Student: The target is a STAS domain-containing protein from Enterobacterales.

Target sequence: MSASLRFEKKGDTLFFQGSLDRETLLPAWQQRKTLLADINSIDISALDHIDSTGLALFVHYKAQVEAENRPLKIIGVSERFQTLITLYDLDNIMNIA

Starting binder: NEVLRIVKRRLRDIARGGMSESLKEIVFPLLRTVLRLLARDRGYSDAEIEDMVRQLREVVESQ

Predicted complex (target, then binder):
């Protein structure tokens, strides 16, 4: 009921804030082609919550952009996000600082 | 099959609250991407990877 996700492109960075989970991800999935055009970074520092579905969305985003021979960085990574990367055994694949 | 086990465990976490048909349509391509990346990193052949993708699809549909 109160969980919401907001996302916005500013320049070459896609910003997320709020909660990203199975209840909120649909608009970000549906708009992925437009959202991912011409960006080189995703900033998630304002995400309050993320679950396993949200991590998979970002993995898919990164793979989609990299298939176009463009690097994509994810910045503003939380301890929660890093925990999810480890649970997926993606530590060596995701280039997260 | 270790890669498939990892991905199935994550599917179980996602499915804990139930899986509508619309959620299945999103979850499958997301987990398929994860599966392909892990399997390639582990050195599986393209044929093995596609077999794992088929198995993942069946598991997602059974949720």

Tutor: The structures and binding effects here, however plausible, are computed rather than measured.

Student: Binder Ile14 touches target Ser52 and hydrogen-bonds through its backbone to Arg22, while Ile26 rests on target Leu26 and Trp29. Does Ile14→Lys/Ile26→Val damage the interface?

Tutor: Yes, predicted binding suffers greatly. Lys14 keeps the backbone bond but shifts to target Thr53, and Val26 meets target Leu25 and Trp29. Adding charge and trimming a hydrophobic side chain could each impair packing.

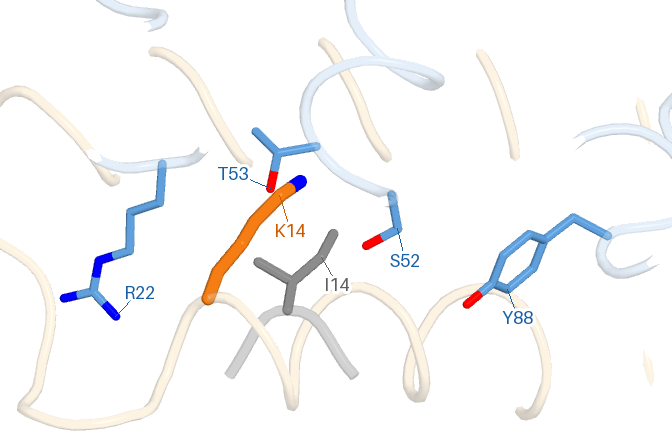
Ile14→Lys, with the old side chain gray, the new orange, and target Arg22, Ser52 and Thr53 blue. Dashes in these pictures mark polar contacts in a single prediction; the description keeps to bonds found in a majority of the models.

Student: Leu23 lies against target Arg22, and Asp41 against target Ile93. Is Leu23→Glu/Asp41→Glu expected to enhance or reduce affinity?

Tutor: It is expected to reduce it. Glu23 gains a salt bridge to Arg22, while Glu41 leaves Ile93 to hydrogen-bond with target Asn92. Contacts lost elsewhere, at target Leu87 and Tyr88, may outweigh those gains.

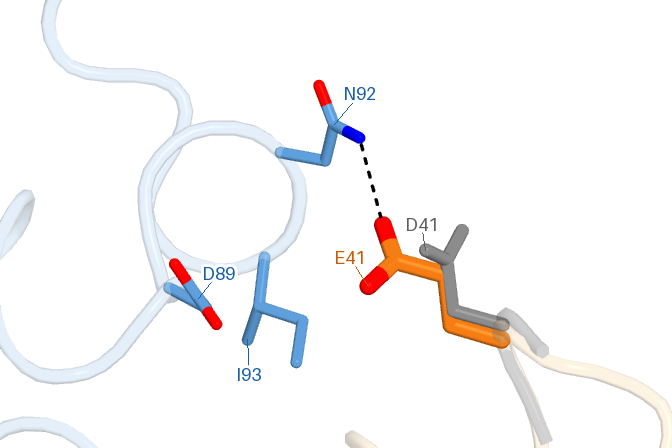
Asp41→Glu beside target Asp89, Asn92 and Ile93.

Student: Gly18, in the binder's loop, bonds through its backbone to target Arg22, and Asp41 touches target Ile93. Does Gly18→Val/Asp41→Met improve or worsen binding?

Tutor: It worsens predicted binding sharply. Both contacts survive, but binder Ile6 loses target Tyr88 and Asp89. Valine may strain a loop suited to glycine, though methionine could also contribute.

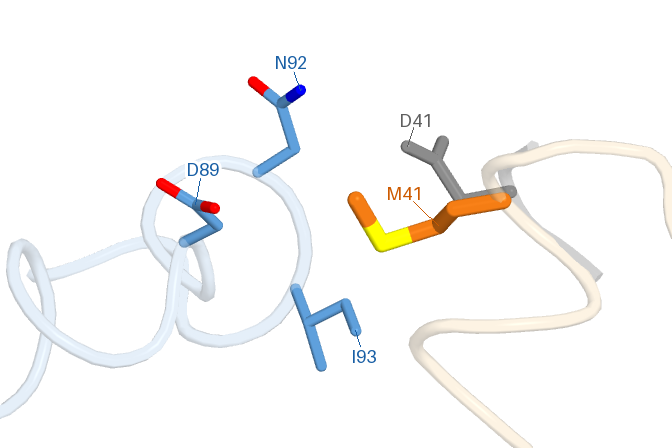
Asp41→Met with target Asp89, Asn92 and Ile93.

Student: In helix 2, Leu30 nestles among target Trp29, Ala56, Leu57 and His60, and Leu38 meets target Asp89 and Leu90. Your verdict on Leu30→Arg/Leu38→Val: tighter, looser or the same?

Tutor: Far looser in the prediction, with no reliable bound arrangement. Burying arginine in a largely hydrophobic pocket is a plausible cause, alongside shortening residue 38.

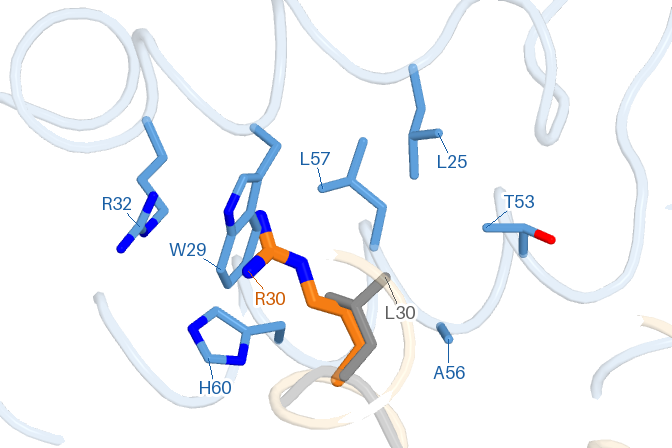
Leu30→Arg laid onto the baseline pose, among target Trp29, Ala56, Leu57 and His60.

Student: Ile14 contacts target Ser52, and Leu23 target Arg22. Is the Ile14→Ala/Leu23→Phe candidate a better binder than the baseline?

Tutor: No, it is predicted to be much poorer. Phe23 still touches Arg22, but Ala14 loses Ser52, and binder Ile6 loses its packing. Alanine may be too small to seat helix 1.

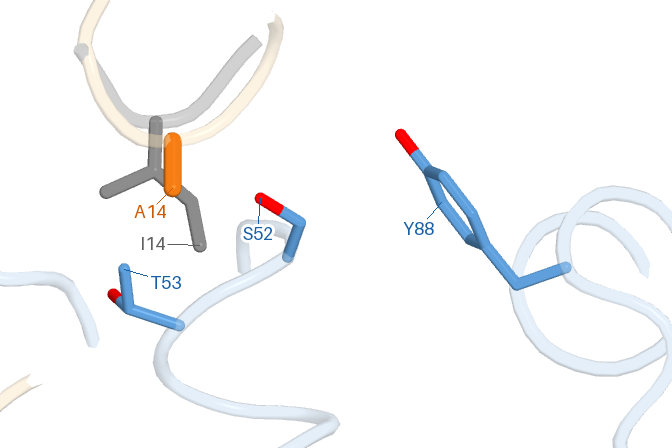
Ile14→Ala near target Ser52, Thr53 and Tyr88.

Student: Ile6 leans on target Tyr88 and Asp89, and Leu31 grazes that tyrosine. Does Ile6→Tyr/Leu31→Val harm the interface?

Tutor: Yes, modelled binding suffers badly. Tyr6 hydrogen-bonds to the target backbone at Leu87 and Tyr88, but Val31 makes no lasting contact, and binder Arg10 loses its bond to Leu87. The new bonds may not repay the disturbance.

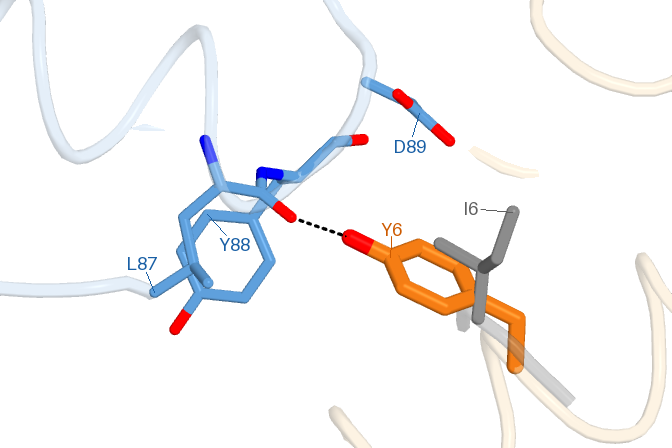
Ile6→Tyr beside target Leu87, Tyr88 and Asp89.

Student: Leu38 meets target Asp89 and Leu90, and Asp41 target Ile93. Should Leu38→Phe/Asp41→Asn raise or lower affinity?

Tutor: It is expected to lower it. Phe38 keeps Asp89 but loses Leu90, and Asn41 only skims the target. Poorer coverage of the hydrophobic Leu90 and Ile93 may be why.

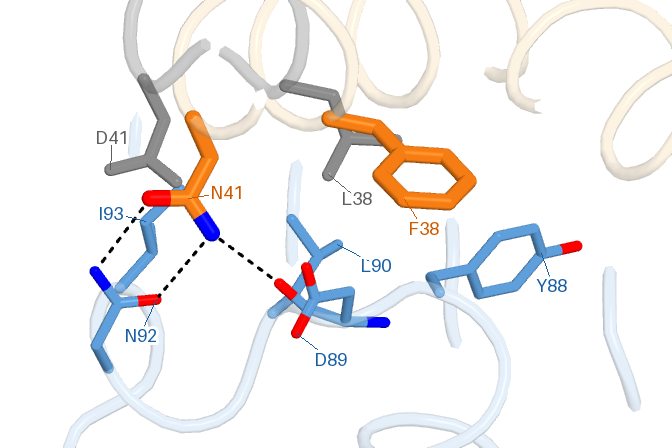
Leu38→Phe/Asp41→Asn with target Asp89, Leu90, Asn92 and Ile93.

Student: Leu30 occupies the pocket by target Trp29, and Leu31 brushes target Tyr88. Does Leu30→Phe/Leu31→Asp help or hurt binding?

Tutor: It hurts predicted binding greatly. Phe30 additionally reaches target Leu25 and Thr53, while Asp31 has no stable target partner. The ring may crowd the pocket, or aspartate may destabilize the binder's helix.

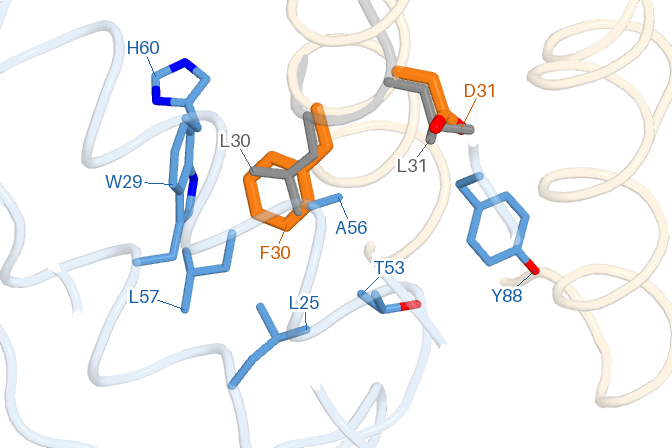
Leu30→Phe/Leu31→Asp among target Leu25, Trp29, Thr53, His60 and Tyr88.

Student: Asp13 hardly reaches target Ser52, and Arg42 forms a salt bridge with target Asp89. Is Asp13→Glu/Arg42→Tyr tighter, looser or the same?

Tutor: Tighter, by prediction, so this candidate becomes the baseline. Glu13 hydrogen-bonds to Ser52, Tyr42 hydrogen-bonds to Asp89, and binder Leu31 settles against target Tyr88. Glutamate's extra reach may help, but neither mutation can be credited alone.

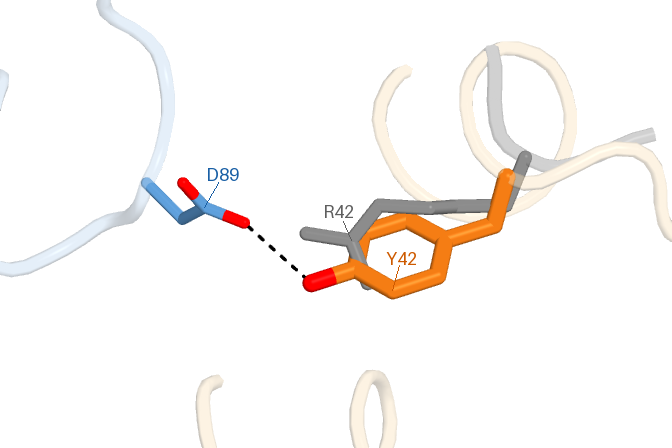
Arg42→Tyr beside target Asp89.

Student: Leu23 still touches target Arg22, and Asp41 target Ile93. Does adding Leu23→Glu/Asp41→Glu beat this baseline?

Tutor: No, it gives a far poorer predicted binder. The Arg22 salt bridge and the bond to target Asn92 reappear, but packing is lost at target Leu87, Tyr88, Asp89 and Ile93. Again, polar gains seem not to compensate.

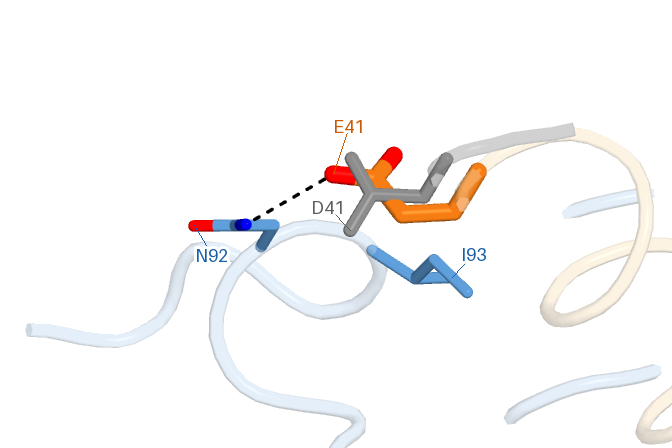
Asp41→Glu near target Asn92 and Ile93.

Student: Leu30 sits in the target's Trp29 pocket, and Leu37 on target Ile93. Does Leu30→Met/Leu37→Phe damage the interface?

Tutor: Yes, computed binding suffers severely. No dependable complex emerges, so contacts cannot explain it. Both replacements are hydrophobic, which suggests that shape matters too.

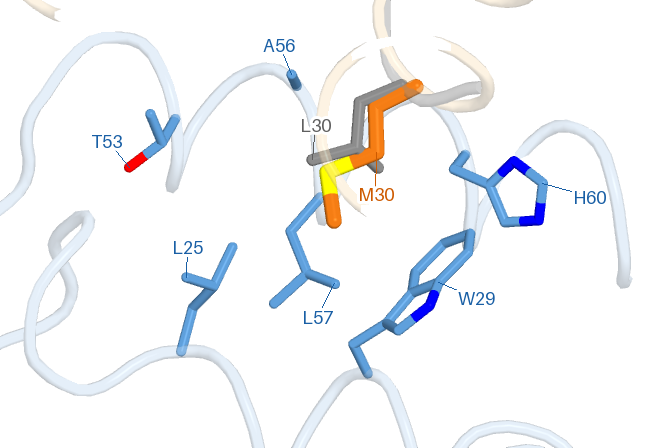
Leu30→Met among target Trp29, Ala56, Leu57 and His60.

Student: Ala15 grazes target Arg22, and Ile26 contacts target Leu26 and Trp29. Is Ala15→Trp/Ile26→Trp expected to enhance or reduce affinity?

Tutor: A large reduction is expected, and the binder's placement becomes uncertain. Either tryptophan may be too bulky.

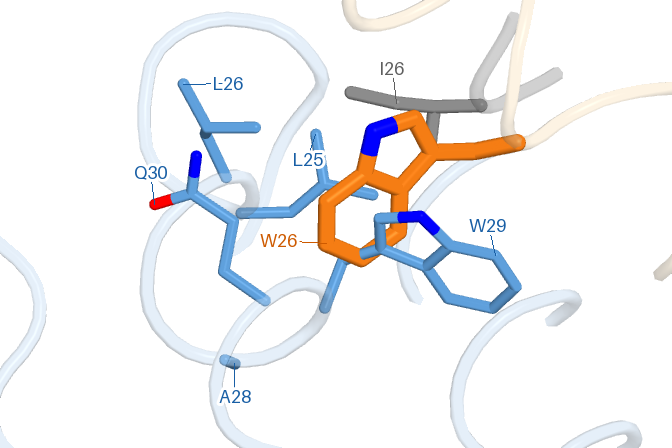
Ile26→Trp laid onto the baseline pose, near target Leu25, Leu26 and Trp29.

Student: Ile6 touches target Tyr88 and Asp89, and Asp41 target Ile93. Does Ile6→Leu/Asp41→Met improve or worsen binding?

Tutor: It worsens modelled binding greatly. Leu6 retains only Tyr88, Met41 scarcely engages, and binder Leu31 loses Tyr88. Both candidates carrying Met41 fare badly, so it may suit this partly polar site poorly, though it never appears alone.

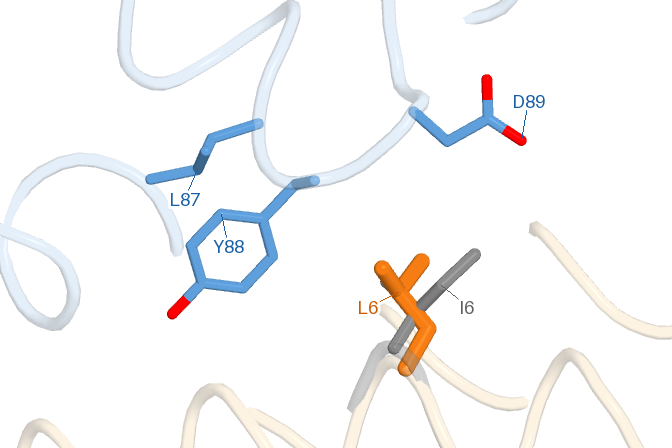
Ile6→Leu with target Leu87, Tyr88 and Asp89.

Student: Ile14 meets target Ser52 and Arg22, and Thr33 hydrogen-bonds to target His60. Your verdict on Ile14→Gly/Thr33→Ser?

Tutor: Much looser, by prediction, with no trustworthy binding geometry. Both mutations remove packing surface, and glycine may also weaken helix 1.

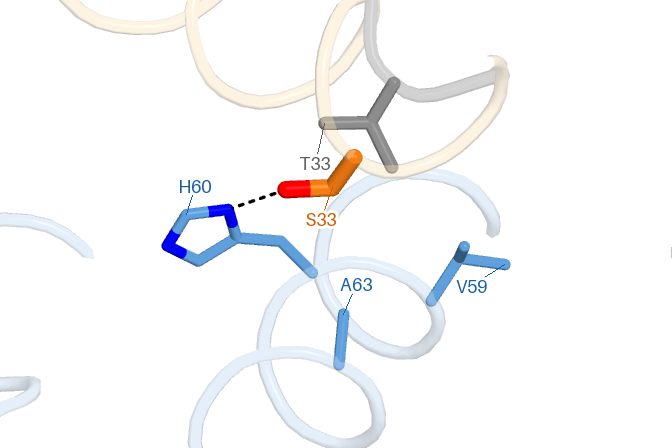
Thr33→Ser beside target Val59, His60 and Ala63.

Student: Arg10 lies along target Leu87 and Tyr88, and Leu23 against target Arg22. Is Arg10→Leu/Leu23→Glu a better binder than the baseline?

Tutor: Yes, it is predicted to be better and becomes the baseline. Leu10 fits against target Ser52 and Tyr88, and Glu23 forms the Arg22 salt bridge. Binder Arg9 now bonds to Leu87's backbone, and the backbone of binder Arg16 to Arg22. Leucine may suit the aromatic surface. Glu23's earlier losses both include Glu41, so its partner seems decisive, and its own contribution remains unclear.

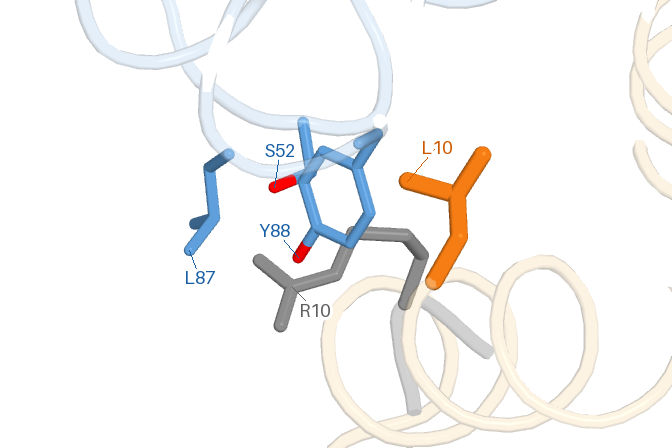
Arg10→Leu near target Ser52, Leu87 and Tyr88.

Student: Ile26 now touches target Trp29, and Leu38 target Asp89, Leu90 and Ile93. Does Ile26→Leu/Leu38→Ile harm the interface?

Tutor: Yes, predicted binding suffers. Leu26 on the binder adds target Leu25, but Ile38 loses Asp89. Size is unchanged, so side-chain branching probably matters at one or both positions.

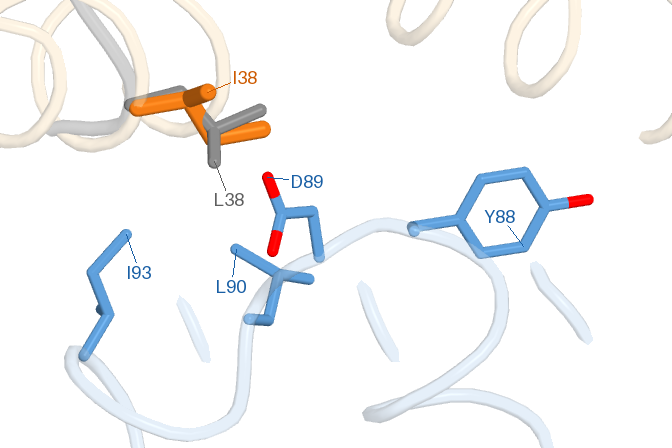
Leu38→Ile with target Asp89, Leu90 and Ile93.

Student: Which design is best overall?

Tutor: The one carrying Arg10→Leu/Asp13→Glu/Leu23→Glu/Arg42→Tyr. Its predicted binding is far better than the starting binder's, and its interface is confidently modelled.

Final binder: NEVLRIVKRLLREIARGGMSESEKEIVFPLLRTVLRLLARDYGYSDAEIEDMVRQLREVVESQ

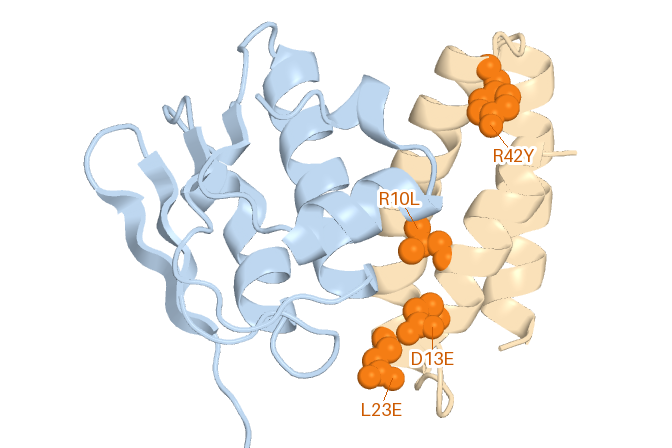
The final complex, with the target pale blue, the binder pale orange and the mutated side chains as orange spheres.

Student: What does this target want from a binder?

Tutor: The predictions favor closely fitting aliphatic side chains on helix 2: Ile26 and Leu30 around target Trp29, Val34 on target Ala56 and Val59, and Leu37 and Leu38 by target Ile93. On helix 1, they favor Ile6 and Leu10 against target Tyr88, and Ile14 against target Ser52.

Polar partners surround that core. Glu23 and the loop backbone engage target Arg22, while binder Glu13, Thr33, Asp41 and Tyr42 meet target Ser52, His60, Asn92 and Asp89, respectively.

The predictions discourage shrinking or charging Ile14, replacing Leu30, Leu38 or Asp41, and trading packing for hydrogen bonds. Because the mutations come in pairs, each single-position preference remains an inference.